Biochemist: Which surface of the target does this antibody Fv cover?

Structural biologist: It covers a patch of helices and loops on PrtN, the pyocin activator protein from Pseudomonadota, where hydrophobic side chains lie among charged ones. Every structure and outcome we discuss is a computed prediction, not a measurement.

Biochemist: Here are the sequences, numbered sequentially along each chain rather than by an antibody scheme.

Target: MALNINDFLWANYGPIMDSKAICKILHYPTVTALKMARSRGSLPFSPVTIEHRRGVFAMTNEIVEVLERIERERKLTTVSQKRRTEDTLA

Starting design: VH: DVQLQESGPSLVKPSQTLSLTCSVTGDSISNQAWSWIRKFPGNRLEYMGYVSSEDFAVYNPSLKSRISITRDTSKNQYYLDLNSVTTEDTATYYCANMQGEYWGQGTLVTVSA VL: DIVLTQSPATLSVTPGNSVSLSCRASQSISSNLHWYQQKSHESPRLLIKYANTLMSGIPSRFSGSGSGTDFTLSINSVETEDFGMYFCQQMRSPHLTFGGGTKLEIK

Folding the sequences together gives this model.
Amino acid sequence: MALNINDFLWANYGPIMDSKAICKILHYPTVTALKMARSRGSLPFSPVTIEHRRGVFAMTNEIVEVLERIERERKLTTVSQKRRTEDTLA
Amino acid sequence: DVQLQESGPSLVKPSQTLSLTCSVTGDSISNQAWSWIRKFPGNRLEYMGYVSSEDFAVYNPSLKSRISITRDTSKNQYYLDLNSVTTEDTATYYCANMQGEYWGQGTLVTVSA
Amino acid sequence: DIVLTQSPATLSVTPGNSVSLSCRASQSISSNLHWYQQKSHESPRLLIKYANTLMSGIPSRFSGSGSGTDFTLSINSVETEDFGMYFCQQMRSPHLTFGGGTKLEIK
Repeated sequence: MALNINDFLWANYGPIMDSKAICKILHYPTVTALKMARSRGSLPFSPVTIEHRRGVFAMTNEIVEVLERIERERKLTTVSQKRRTEDTLA
Repeated sequence: DVQLQESGPSLVKPSQTLSLTCSVTGDSISNQAWSWIRKFPGNRLEYMGYVSSEDFAVYNPSLKSRISITRDTSKNQYYLDLNSVTTEDTATYYCANMQGEYWGQGTLVTVSA
Repeated sequence: DIVLTQSPATLSVTPGNSVSLSCRASQSISSNLHWYQQKSHESPRLLIKYANTLMSGIPSRFSGSGSGTDFTLSINSVETEDFGMYFCQQMRSPHLTFGGGTKLEIK
């Protein structure tokens, strides 16, 4: 059964994810770590501001893109490692 | 099968708080996000807001600080509170899951003196 | 806010004929558009998600197309059970919005 990340995240979080959801999905250890990444400009997404609300927020569609990019990079790394292993054993 | 049912008063006086309950059966409310939508006379639909599977709520800006959406996972219910109502809040109120797959039957709430 | 403009406001059709309903967004929403049907005294029913994905249990005479700002719901060979209101909803911005609706009625 194929995982549909877009449907899963929208079903759970709707169009906006708050700091707790972002930490859970992108595996930041704490909300403070997420806030520090924002301050350093090292977030893999463009944070959004909600009027009169504090914290780091994200459009859910951008978090989906981050996860899809990570999966693409994992596949490319796996192919490269498999090719090197085969070359060595030859 | 997931089923939703709205409950609450059908008549509310101006300036009071409208309070509605959505009872969910067939799944835990912790498993997805849940919405409130209303339909005004004249068939105009308005998305009011939602609460996420992790208890984070987002509201329609036009309702500003008048709206609150909360939930009680032990009762498998979520709630709408709309403060300071006027006759313009007369509508049929629906609860639904975020993806719009399951809807309650709707409850008509009339705001009049 | 993203405004969705549905046209026509009312569409009269003889059963058996085909129709198209329009939804236009005030800015690009990519394919983040849902279509709902609402018959008298019933709750809305999700017909199509993400512009063109037909929901399970919805007859194949319904189809959706478009992306960006212009979207169309098509009903081939309208049946008497199809009469009622049709709404589009955008799922792009956090302030989710609906179109004003199109009433499909018997000619």

The first candidate carries heavy S52D and S53T in CDR-H2. What do those serines touch, and how does it fare?

Structural biologist: Heavy Ser52 rests against target Tyr13, while heavy Ser53 packs and hydrogen bonds with target Asn12. Predicted binding is improved, so this becomes the running best. Both new residues keep those partners, although the threonine bonds only to the backbone and the aspartate sits near the like charge of target Asp18. Heavy Glu54 gains a backbone hydrogen bond to target Lys20 and contact with Ala21. The loop may settle better, but neither mutation can be credited alone.

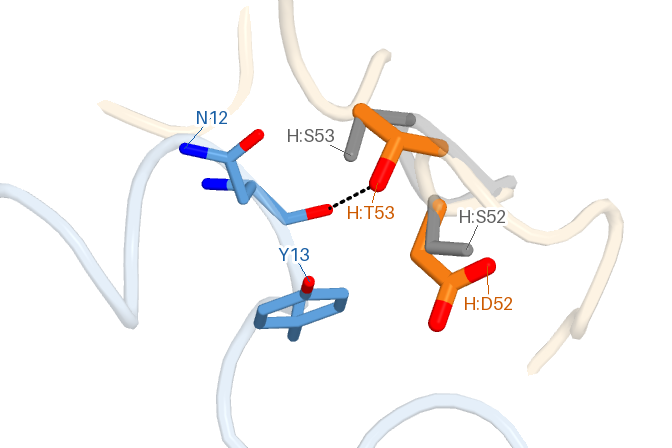
Heavy S52D and S53T beside target Asn12 and Tyr13, with old side chains gray, new ones orange and target residues blue. Here and below, any dashes link polar atoms that lie close in one sampled model; the discussion ignores those that don't recur across predictions.

Biochemist: What about heavy T53R with F56Q?

Structural biologist: Heavy Thr53 holds target Asn12, and heavy Phe56 lies against target Ile16, Asp18, Arg53 and Phe57. The pair is predicted to be very harmful, and no reliable binding arrangement emerges. Arginine may crowd the backbone contact, or glutamine may be a poor substitute for the ring.

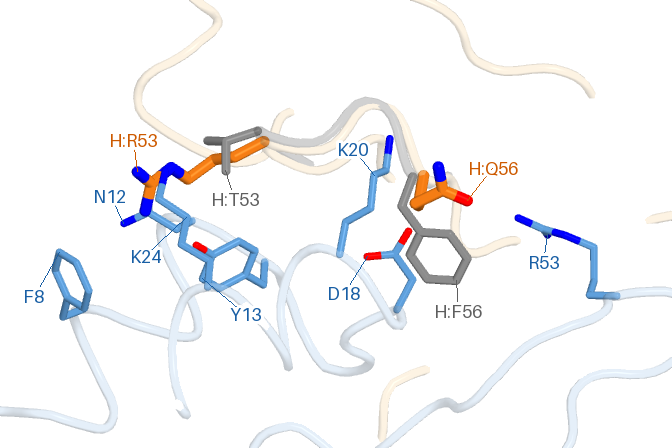
Heavy T53R and F56Q, overlaid on the earlier pose near target Asn12, Asp18 and Arg53.

Biochemist: And heavy Y50D, also in CDR-H2?

Structural biologist: Heavy Tyr50 covers target Tyr13, Gly14 and Pro15, and hydrogen bonds to the backbone of Tyr13 and Ile16. Predicted binding is sharply reduced, leaving the Fv's placement uncertain. Aspartate probably cannot span that loop, and it puts a charge where the ring was.

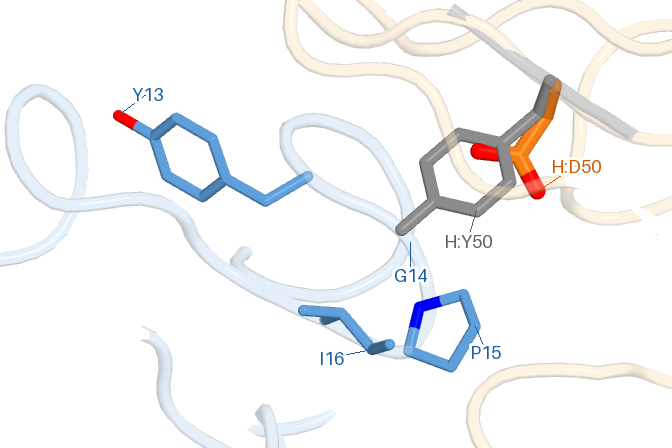
Heavy Y50D, overlaid on the earlier pose at target Tyr13 to Ile16.

Biochemist: How does heavy Y50R compare?

Structural biologist: It replaces the same tyrosine on the target loop, and it too is predicted to be very harmful. No dependable pose results. Arginine has length and can donate hydrogen bonds, so the ring's shape and neutrality may be what matter.

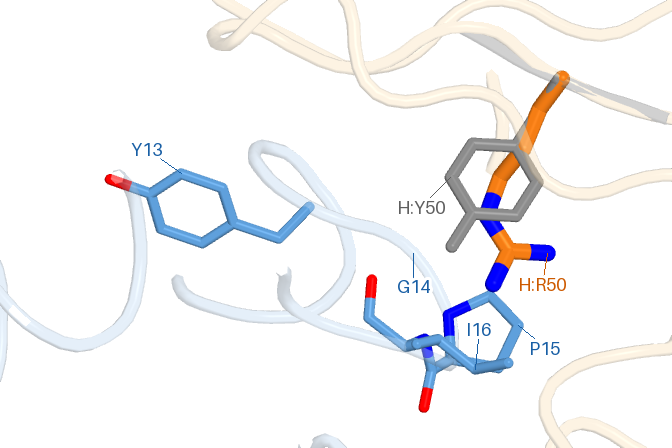
Heavy Y50R, overlaid on the earlier pose at target Tyr13 to Ile16.

Biochemist: Next is heavy V58L.

Structural biologist: Heavy Val58 touches target Ile16. The mutation is predicted to be helpful and joins the running best. Leucine keeps Ile16 and also reaches target Ile50. That extra hydrophobic contact likely outweighs the loss of a backbone hydrogen bond from light Arg92 to target Asn61.

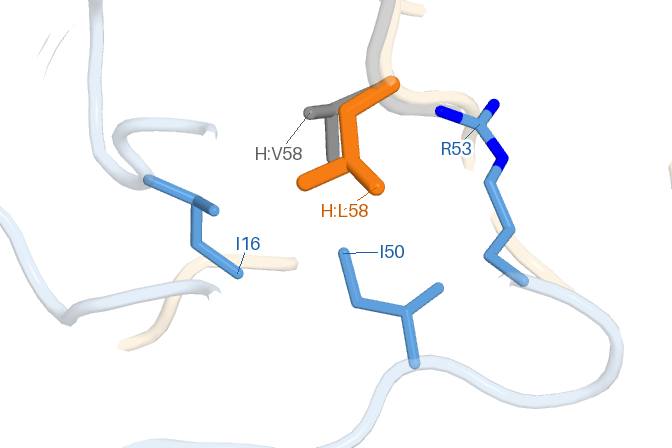
Heavy V58L beside target Ile16, Ile50 and Arg53.

Biochemist: What happens with heavy F56Y?

Structural biologist: Heavy Phe56 now sits against target Ile16, Asp18 and Phe57. With tyrosine, predicted binding is greatly reduced, and the complex has no trustworthy pose. The only addition is a hydroxyl, which may be hard to accommodate in this partly hydrophobic site.

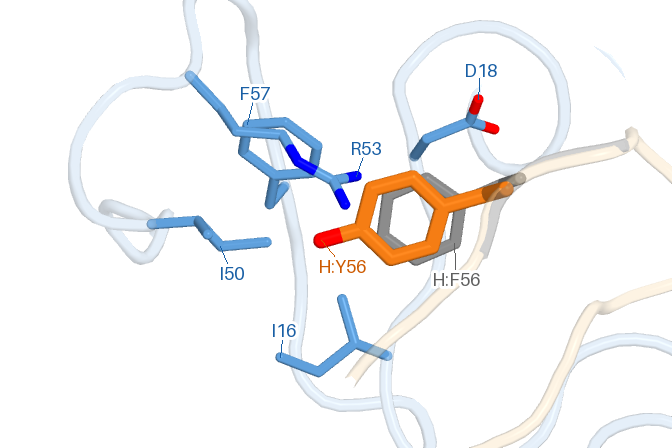
Heavy F56Y, overlaid on the earlier pose near target Ile16, Asp18 and Phe57.

Biochemist: On the light chain, what about N32H with P94M?

Structural biologist: Light Asn32, in CDR-L1, grazes target Asn61. Light Pro94, in CDR-L3, contacts target Pro15, Ile16 and Met59. Predicted binding is improved, and both mutations carry forward. Histidine only brushes target Asn6 and Asn61, methionine keeps Ile16 and Met59, and light Met91 gains a backbone hydrogen bond to Asn61. A flexible hydrophobic side chain may let CDR-L3 fit better, though the two contributions cannot be separated.

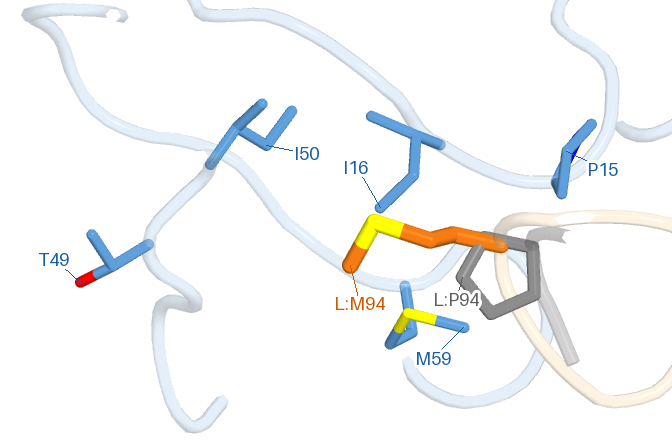
Light P94M beside target Pro15, Ile16 and Met59.

Biochemist: Then comes heavy M98H with light M94F.

Structural biologist: Heavy Met98, in CDR-H3, nestles against target Trp10, Gly14 and Pro15, while light Met94 meets target Ile16 and Met59. Together the mutations are predicted to be very harmful, with no clear placement of the Fv. Rigid rings may fit poorly where methionines can bend, but either one could be responsible.

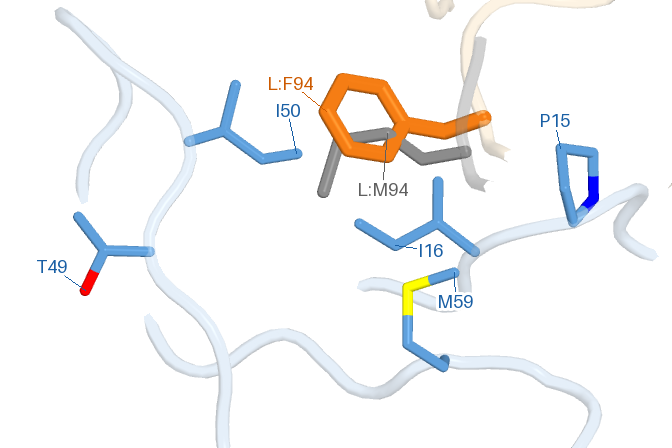
Light M94F beside target Pro15, Ile16 and Met59.

Biochemist: And light S31K with R92K?

Structural biologist: Light Ser31 has no lasting target contact, and light Arg92 only skims target Met59 and Asn61. Predicted binding is essentially unchanged, so the running best stays. The lysines are just as peripheral, which probably explains the tolerance. Heavy Glu54 loses its bond to target Lys20, and light Leu96 its contact with target Trp10, at no evident cost.

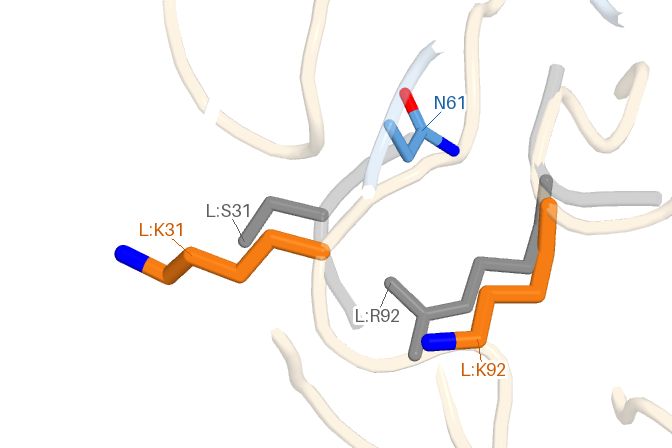
Light S31K and R92K, with target Asn61.

Biochemist: What does heavy Y50V do?

Structural biologist: It removes the tyrosine that packs and hydrogen bonds along target Tyr13 to Ile16. Predicted binding is much reduced, and the pose becomes uncertain. Valine is uncharged, so unwanted charge cannot be the whole story at this position. Losing the ring and hydroxyl fits all these substitutions.

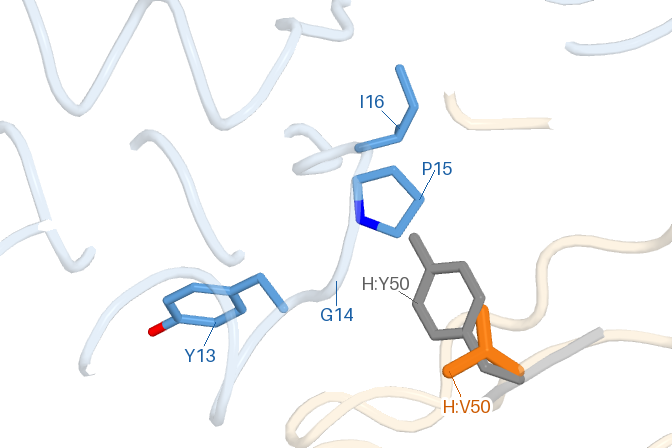
Heavy Y50V, overlaid on the earlier pose at target Tyr13 to Ile16.

Biochemist: Heavy F56Y returns, now alongside the carried light chain mutations.

Structural biologist: Heavy Phe56 still touches target Ile16, Asp18 and Phe57. Here too the mutation is predicted to be very harmful. This time there is a pose: tyrosine keeps those contacts and packs and hydrogen bonds with target Arg53, while light Tyr50 gains packing on target Asn6. However, heavy Leu58 loses target Ile50, and light Met91 loses its bond to target Asn61. The hydroxyl may shift the fit, although these contacts hardly explain so large a drop.

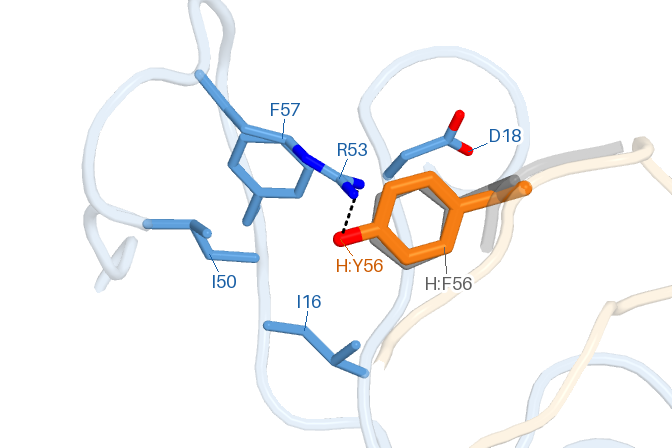
Heavy F56Y beside target Ile16, Asp18, Ile50, Arg53 and Phe57.

Biochemist: How about heavy E54D with light R92K?

Structural biologist: Heavy Glu54 has a salt bridge to target Lys24 and a backbone hydrogen bond to Lys20, and light Arg92 brushes target Met59 and Asn61. The pair is predicted to be harmless but brings no clear gain, so it is not kept. Aspartate retains the salt bridge and now packs against Lys20, while lysine remains marginal. Either acid seems able to reach Lys24.

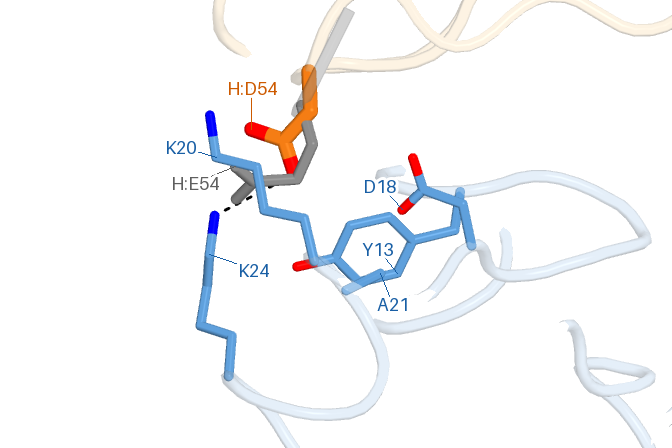
Heavy E54D beside target Lys20 and Lys24.

Biochemist: And heavy Y50V combined with E54Q?

Structural biologist: Heavy Tyr50 holds the target loop, and heavy Glu54 engages target Lys20 and Lys24. Predicted binding is severely reduced, without a credible pose. Glutamine cannot form the salt bridge, but Y50V alone causes a similar drop, so this says little about the need for that charge.

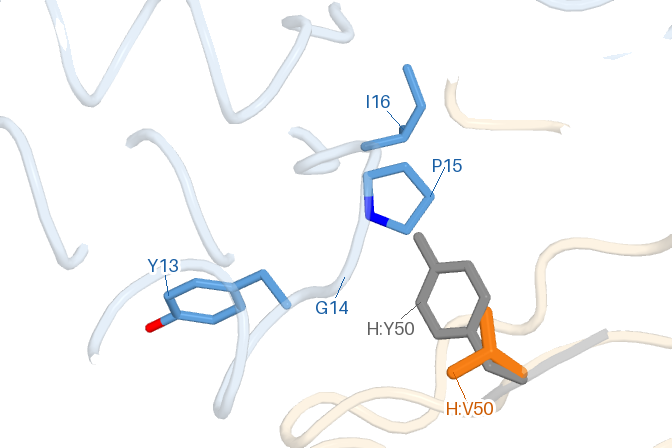
Heavy Y50V, overlaid on the earlier pose at target Tyr13 to Ile16.

Biochemist: What of heavy Y50I with M98L?

Structural biologist: Both old residues lie against target Gly14 and Pro15, with the tyrosine also engaging Tyr13 and Ile16, and the methionine Trp10. This candidate's mutations are predicted to be very harmful, and its placement is unresolved. Losing the tyrosine is probably enough, so leucine's own effect remains unknown.

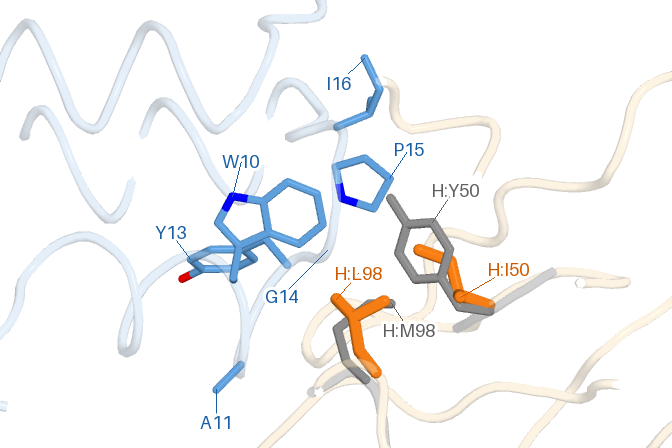
Heavy Y50I and M98L, overlaid on the earlier pose near target Trp10, Gly14 and Pro15.

Biochemist: And light S30G?

Structural biologist: Light Ser30, in CDR-L1, makes no consistent contact with the target. Predicted binding is about unchanged, and the running best stands. Glycine makes no steady contact either, so there is presumably little to gain or lose.

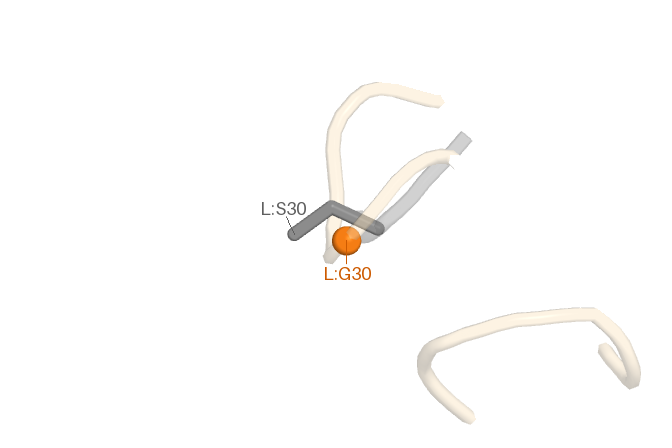
Light S30G, with no target residue close enough to be drawn.

Biochemist: Which design is best overall?

Structural biologist: The one with heavy S52D, S53T and V58L, plus light N32H and P94M. Its predicted binding is greatly improved over the start, and its interface is modelled with confidence.

Final design: VH: DVQLQESGPSLVKPSQTLSLTCSVTGDSISNQAWSWIRKFPGNRLEYMGYVDTEDFALYNPSLKSRISITRDTSKNQYYLDLNSVTTEDTATYYCANMQGEYWGQGTLVTVSA VL: DIVLTQSPATLSVTPGNSVSLSCRASQSISSHLHWYQQKSHESPRLLIKYANTLMSGIPSRFSGSGSGTDFTLSINSVETEDFGMYFCQQMRSMHLTFGGGTKLEIK

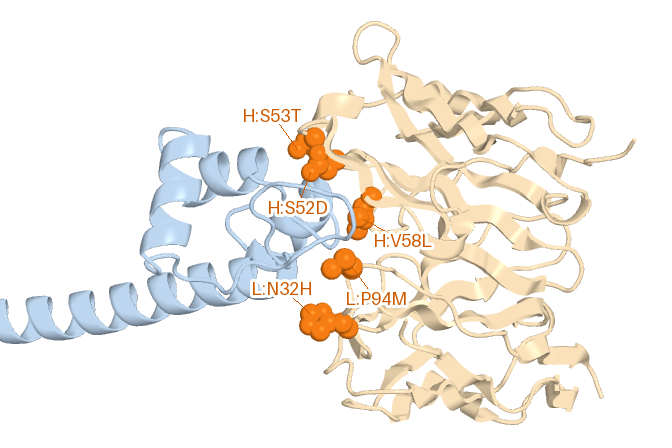
The final complex, with the target pale blue, the binder pale orange and side chains that differ from the start as orange spheres.

Biochemist: So what does this target want from a binder?

Structural biologist: The predictions favor heavy Tyr50 across the target loop from Tyr13 to Ile16, and heavy Phe56 against target Ile16, Asp18 and Phe57. They favor hydrophobic reach from heavy Leu58 to target Ile50. Flexible methionines at heavy 98 and light 94 suit the patches around target Trp10 and Met59, though neither is tested alone. The best design also keeps a small residue at heavy 53 against the backbone of target Asn12, and an acid at heavy 54 facing target Lys24. Light 30, 31 and 92 tolerate the changes tried, with no predicted benefit. The predictions argue against charged or aliphatic replacements for heavy Tyr50, an added hydroxyl on heavy Phe56, the pairing of heavy T53R with F56Q, and swapping both methionines for rings.